Target, a histidine kinase from Phyllobacterium: MSNQSAKLLDAGNMLREVTHLVEVLSMATSDIDNERQQNALQSICNIVDDRIVSINALLDAARNAPAG

Starting design, a 94-residue minibinder: SGEDELERLAAAILVQLQFLALIAIFVAFATTTAREKRDEAIDVAFKALDDFEKAAKTGDPDDLEDAREQMLEDMREVLGDDLYEEFMRQYEES

Modelled complex:
């Protein structure tokens, strides 16, 4: 496994960590009594999740690129 | 070469993920510790996500770094010095 795979592995690990942070945040928002704040925070979670999906596609493309 | 471009892509991905982690931790901080600032923190988070999208589209990692610095300034303005230092300490130790 090359040293470039180490950076890709780091990116994959951090993507998992950010996904987990968003899941915890989304669960924590359910305890907020203020509906407008709760809805806004859930929207933030959803937007971050959408960016994570996009970043995961880039990461998959990087992993599957030809050698060169 | 293709290897140089792949390494730059991986670095850009890491920068993007760090940006999103900062937003997630900041919002979590606002919901738990900085509750009086929660509405303002929500506004900062939406602006930061919009700025992130614009900077990410350029493909220039310096644009993401500039957006990150602006986001941190916005976060400091909302939280004030004491809460900002506590937020940054939690982020750096997470």
């Amino acid at each position: 496994m090359s040293n470039q795979s180490a950076k890709l592995l780091d990116a994959g690990n951090m993507l998992r960590e950010v996904t987990h942070l968003v899941e915890v945040l989304s669960m924590a928002t359910s305890d907020i009594d203020n509906e407008r704040q709760q809805n806004a925070l859930q929207s933030i979670c959803n937007i971050v999740d959408d960016r994570i999906v996009s970043i995961n596609a880039l990461l998959d493309a990087a992993r599957n690129a030809p050698a060169g | 070469s293709g290897e140089d471009e792949l390494e730059r892509l991986a670095a850009a991905i890491l920068v993007q993920l760090q940006f999103l982690a900062l937003i997630a931790i900041f919002v979590a901080f606002a919901t738990t510790t900085a509750r009086e600032k929660r509405d303002e923190a929500i506004d900062v988070a939406f602006k930061a996500l919009d700025d992130f999208e614009k900077a990410a589209k350029t493909g220039d990692p310096d644009d993401l770094e500039d957006a990150r610095e602006q986001m941190l300034e916005d976060m400091r303005e909302v939280l004030g010095d004491d809460l900002y230092e506590e937020f940054m300490r939690q982020y750096e130790e997470s």

The site was mostly helical and largely hydrophobic. Binder helix 1 ran from the target's Gln4 and Lys7, past Ala11, Met14 and Val18, to Leu25 and Ile32. Binder helix 2 covered the target's Gln37, Ala40, Ile44, Ile47 and Arg51. All structures and outcomes here are computed predictions, not measurements, and real binding may differ.

The variant D39N/F46L was expected to hurt relative to the starting design. On helix 2, the binder's Asn39 kept the hydrogen bond that aspartate had made to target Gln37. Binder Phe46 had spread across the target's Ala40, Ser43, Ile44 and Ile47, whereas leucine reached only Ile44. Losing the broad aromatic ring seems the likelier cause, although neither substitution was tested alone.

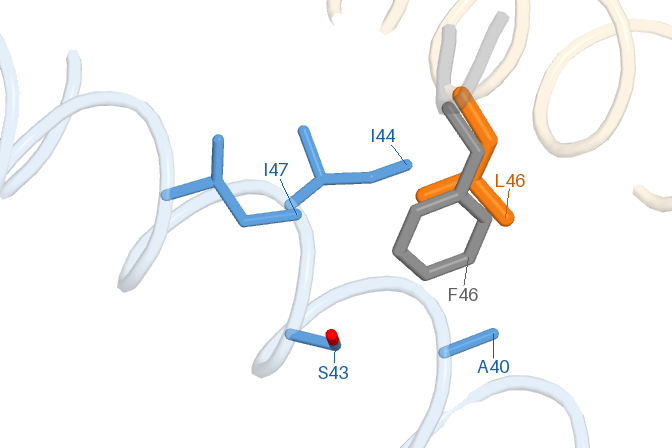
F46L beside target Ala40, Ser43, Ile44 and Ile47, with the old side chain gray, the new one orange and the target's residues blue. In every panel, a dashed line is a polar contact in that particular model; the description keeps to bonds found in a majority of the models.

L20V/L49Y was also expected to hurt. Shortening the binder's Leu20 on helix 1 traded contact with target Val48 for Ile55, while keeping Arg51. On helix 2, binder Tyr49 stayed against target Ile47 and hydrogen-bonded to Arg51, but gave up leucine's contacts with Ile44 and Val48. Binder Gln16 also gained a hydrogen bond to that arginine, yet the new polar contacts apparently did not make up for the lost hydrophobic packing.

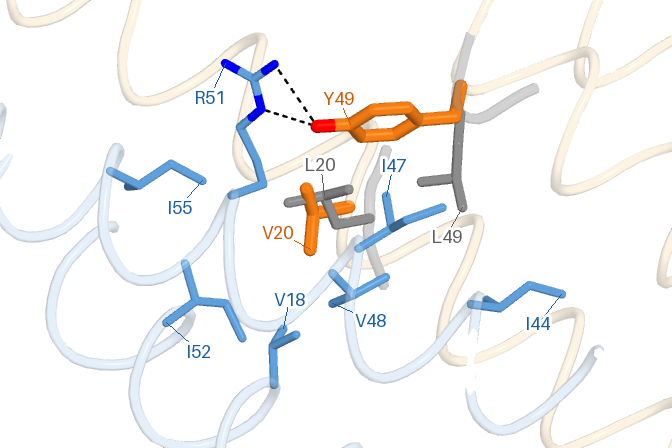
L20V/L49Y among target Ile44, Ile47, Val48, Arg51 and Ile55.

On its own, D39H was expected to hurt. Histidine only grazed target Gln37, where aspartate had made a hydrogen bond, and the binder's Ile42 lost contact with target Ile44. The ring may have been a poor fit, neither bonding to the glutamine nor packing well against it.

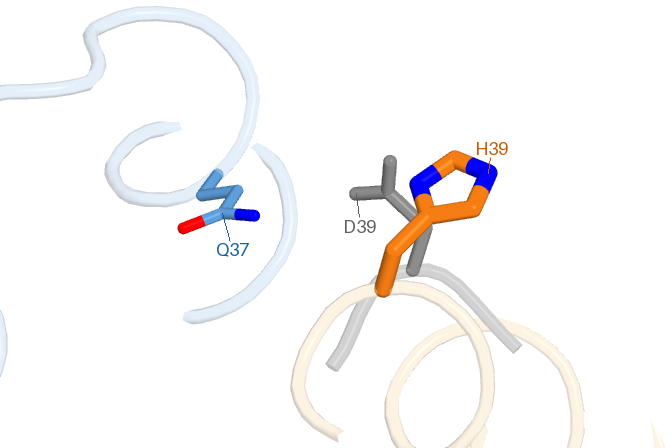
D39H next to target Gln37.

The pair L17F/L49M was expected to hurt badly. The binder's Leu17 had nestled among target Ala11, Met14, Leu15, Val18 and Ile55, and its Leu49 against target Ile44, Ile47 and Val48. The variant could not be placed reliably on the target, so its contacts are unknown. Phenylalanine may have overfilled an enclosed spot, but the methionine could also have contributed.

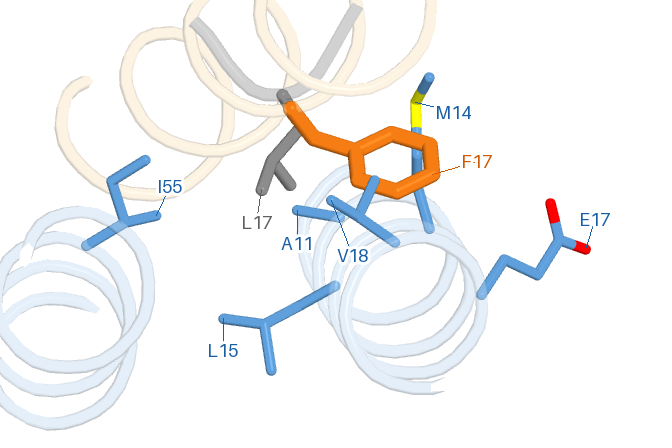
L17F laid onto the starting design's pose, with target Ala11, Met14, Leu15, Val18 and Ile55.

E7Q/A21W, both on helix 1, was likewise expected to hurt a great deal. Binder Glu7 had rested against target Lys7, and binder Ala21 had lightly brushed the target's Met14, Val18 and Leu21. No trustworthy complex emerged. Removing a negative charge beside a lysine and putting a very large ring in place of a methyl group are both plausible causes.

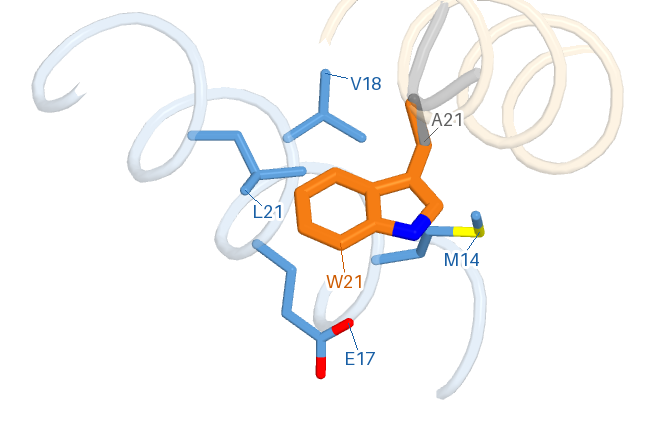
A21W superimposed on the starting design's pose, near target Met14, Glu17, Val18 and Leu21.

Combining substitutions on both helices, A21L/F46Q was expected to hurt severely. It enlarged the binder's small Ala21 and replaced Phe46 with a polar amide, ill suited in principle to the target's Ile44 and Ile47. The binding arrangement was too uncertain to show which change mattered more.

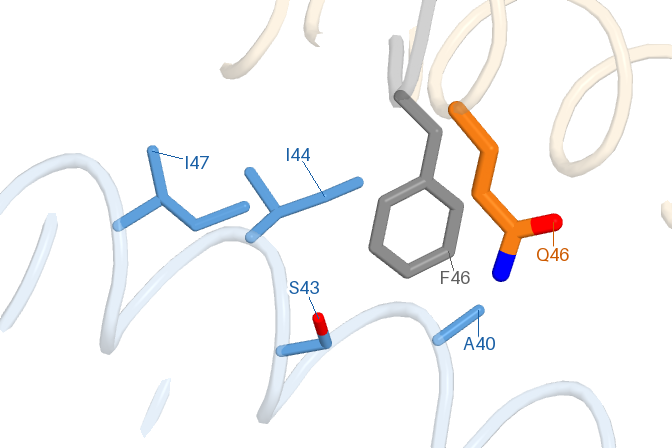
F46Q with target Ala40, Ser43, Ile44 and Ile47.

L49Y/E53M was expected to hurt considerably. Binder Tyr49 again kept target Ile47 while losing Ile44 and Val48, and binder Gln16 again formed a hydrogen bond to target Arg51. Further along binder helix 2, Met53 made only marginal contact with that arginine, as glutamate had, but offered no complementary charge. Poorer packing and lost electrostatic attraction may both have counted, though the contacts do not fully explain so large a drop.

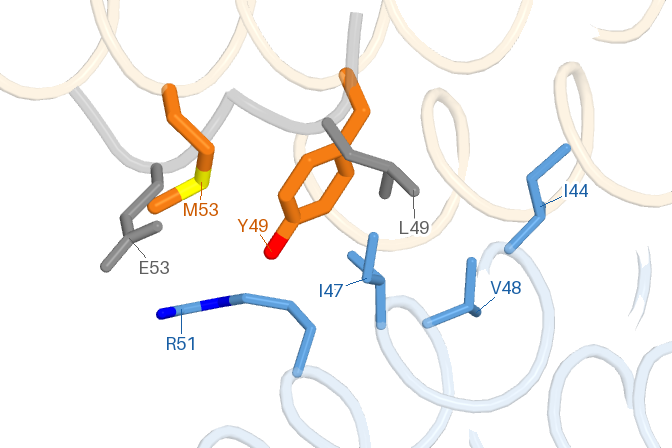
L49Y/E53M facing target Ile44, Ile47, Val48 and Arg51.

At the start of helix 1, E3F/E7K was expected to hurt greatly. The binder's Glu3 and Glu7 had lain against target Gln4 and Lys7, respectively, and the variant's position on the target could not be determined. A new lysine facing the target's lysine may have been repelled, although the phenylalanine's share cannot be separated out.

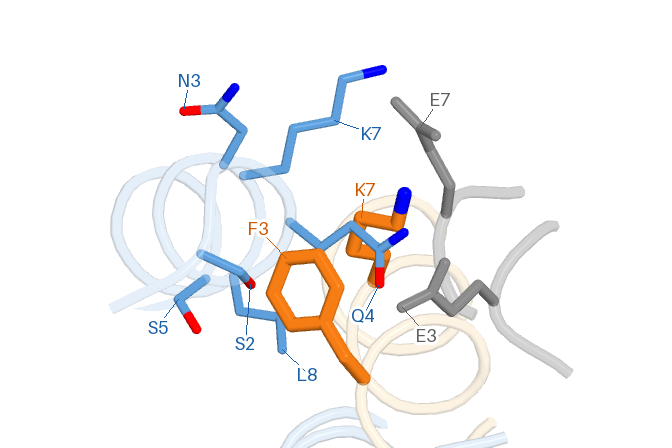
E3F/E7K laid onto the starting design's pose, near target Gln4, Lys7 and Leu8.

The single substitution T31I was expected to help, and this variant replaced the starting design as the current lead. Near the end of binder helix 1, threonine had touched target Ile32, a loop residue. Isoleucine kept that contact and added target Leu41, although binder Ile42 lost touch with target Ile44. Exchanging a hydroxyl for more hydrocarbon, with the same branching near the backbone, probably suited this nonpolar corner.

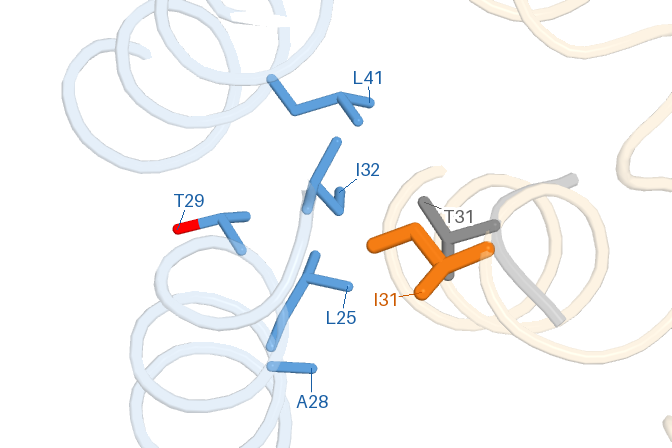
T31I among target Leu25, Ala28, Thr29, Ile32 and Leu41.

Added to that lead, L17A/A21H was expected to help, and both substitutions were carried forward. Binder Ala17 still touched target Ala11, Met14 and Leu15 but no longer reached Ile55. One helical turn away, binder His21 settled against target Met14 and Val18, which alanine had only skimmed. Helix 1 also gained contacts with target Gln4, Lys7 and Leu8, while binder Leu6 lost target Ala62 and binder Ile31 lost target Ile32. Moving bulk along the helix may have seated it better, but neither change can be credited alone.

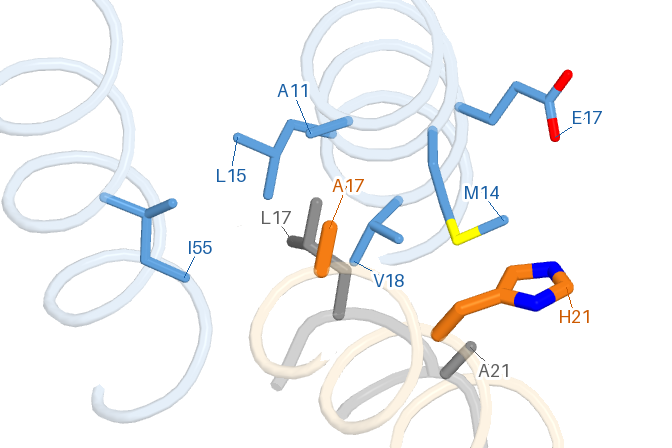
L17A/A21H against target Ala11, Met14, Leu15, Val18 and Ile55.

D39L was expected to make little difference, so the current lead stood. There, binder Asp39 made a salt bridge with target Arg36 as well as its hydrogen bond to Gln37. Leucine gave up both but rested against the glutamine, which may have compensated.

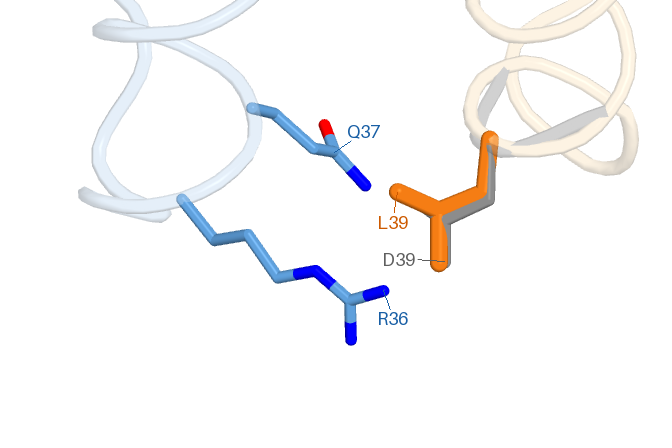
D39L beside target Arg36 and Gln37.

With D39T, the expected effect was again negligible, and aspartate stayed. Threonine kept the hydrogen bond to target Gln37 without the salt bridge to Arg36, further suggesting that a charge here was dispensable.

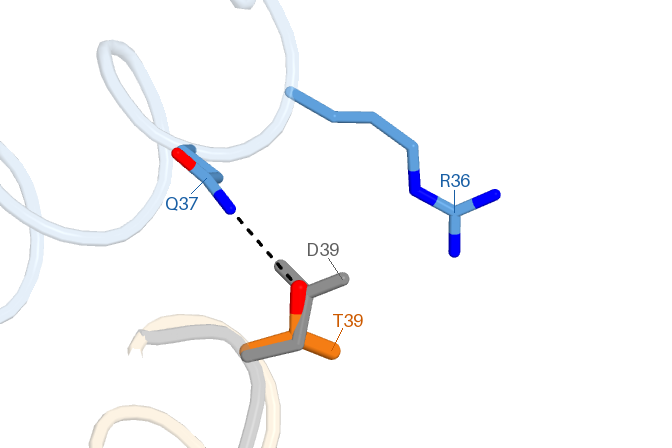
D39T beside target Arg36 and Gln37.

A17S was expected neither to help nor to hurt, and was not kept. Serine touched target Ala11, Met14 and Leu15 just as alanine had, and binder Leu49 picked up target Val48. A small hydroxyl apparently fitted without adding anything.

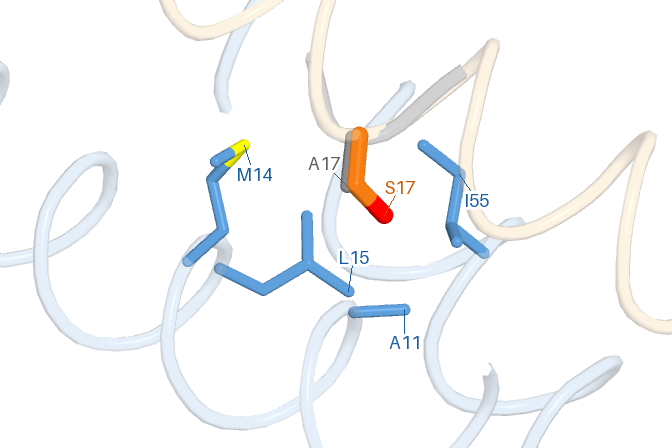
A17S with target Ala11, Met14, Leu15 and Ile55.

For A28L/A45L, no real change was expected, and the current lead kept both alanines. Like the residues they replaced, Leu28 on binder helix 1 met target Leu25, and Leu45 on binder helix 2 met target Ile44. Binder Ile31 swapped target Leu41 for target Ala28. The extra bulk found no new partners, which may be why it brought no gain.

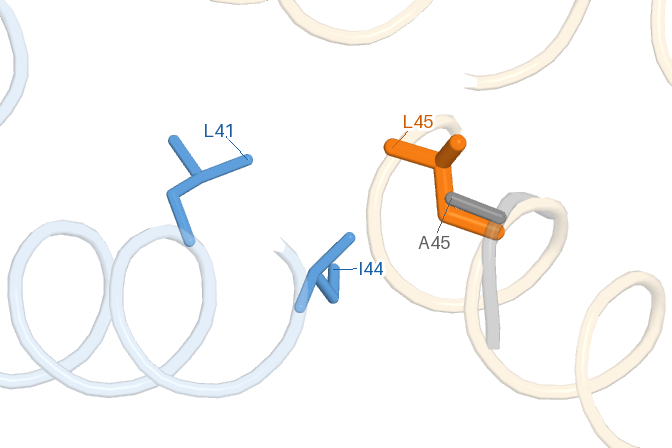
A45L near target Leu41 and Ile44.

Early in helix 1, L6S was expected to be about neutral and was not carried forward. In the current lead, binder Leu6 only brushed target Gln4, Ala65 and Pro66, and serine brushed Gln4 alone. The position seemed peripheral, even though binder Glu7 lost its salt bridge to target Lys7 and binder Leu9 lost target Ala62.

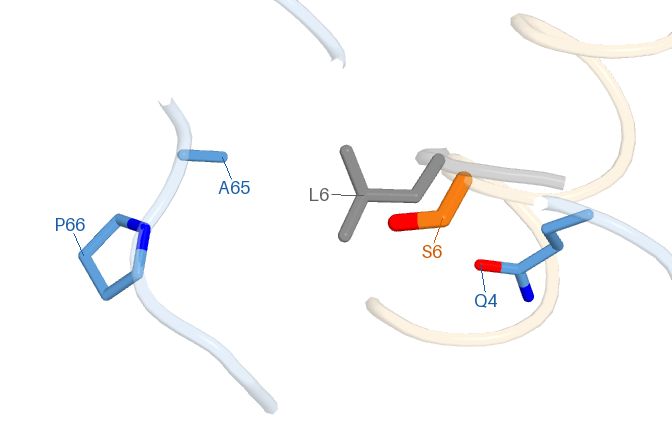
L6S near target Gln4, Ala65 and Pro66.

L14K/A24I, both on helix 1, was expected to hurt. Binder Lys14 formed a salt bridge with target Asp10, but lost leucine's contact with target Ala11 and sat beside the like-charged target Lys7. Binder Ala24 had touched only target Leu21, whereas isoleucine also reached Val18, Val22, Leu25 and Val48. Elsewhere, binder Glu7 lost its salt bridge and binder Leu49 traded target Ile44 for Val48. Repulsion or crowding may have outweighed the added contacts, but the cause is unclear.

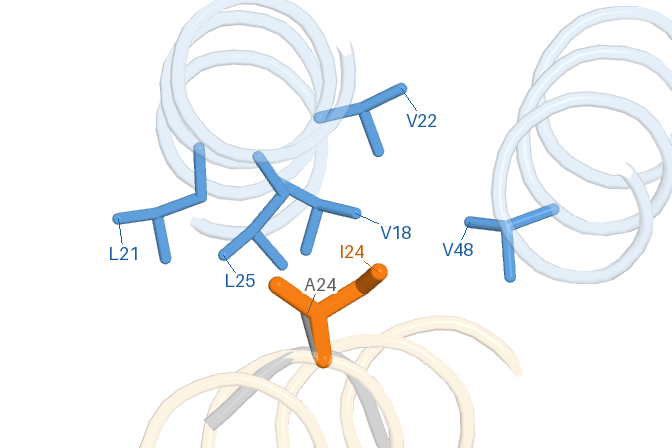
A24I among target Val18, Leu21, Val22, Leu25 and Val48.

The best design overall carried L17A/A21H/T31I, which together were expected to help greatly relative to the start: SGEDELERLAAAILVQAQFLHLIAIFVAFAITTAREKRDEAIDVAFKALDDFEKAAKTGDPDDLEDAREQMLEDMREVLGDDLYEEFMRQYEES

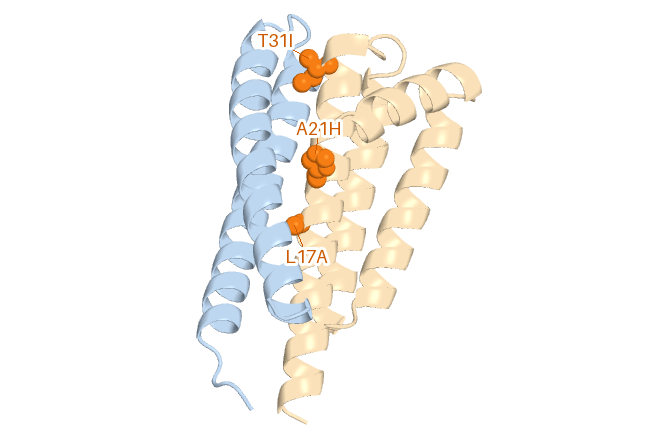
The final complex, with the target pale blue, the binder pale orange and the L17A/A21H/T31I side chains as orange spheres.

The predictions favored a binder that covered this target's hydrophobic surface with two helices. On binder helix 1, nonpolar Ile13, Leu14 and Leu20 carried much of the interface, and isoleucine was preferred to threonine at position 31, near target Leu41. A small alanine or serine at binder position 17 was favored in combination with His21, which lay on target Met14 and Val18. On binder helix 2, aromatic Phe46 and aliphatic Leu49 covered target Ile44 and Ile47, while Arg38 and Ile42 met target Gln37 and Leu41. Acidic binder Glu7 and Glu53 paired with target Lys7 and Arg51. Binder positions 6, 28 and 45 looked tolerant, and position 39 accepted aspartate, threonine or leucine.

The predictions disfavored histidine at binder position 39. On the weaker evidence of paired substitutions, they also argued against replacing the binder's Phe46, Leu49, Glu7 or Glu53, shortening Leu20, placing phenylalanine at 17, putting tryptophan or leucine at 21 alongside Leu17, and combining Lys14 with Ile24.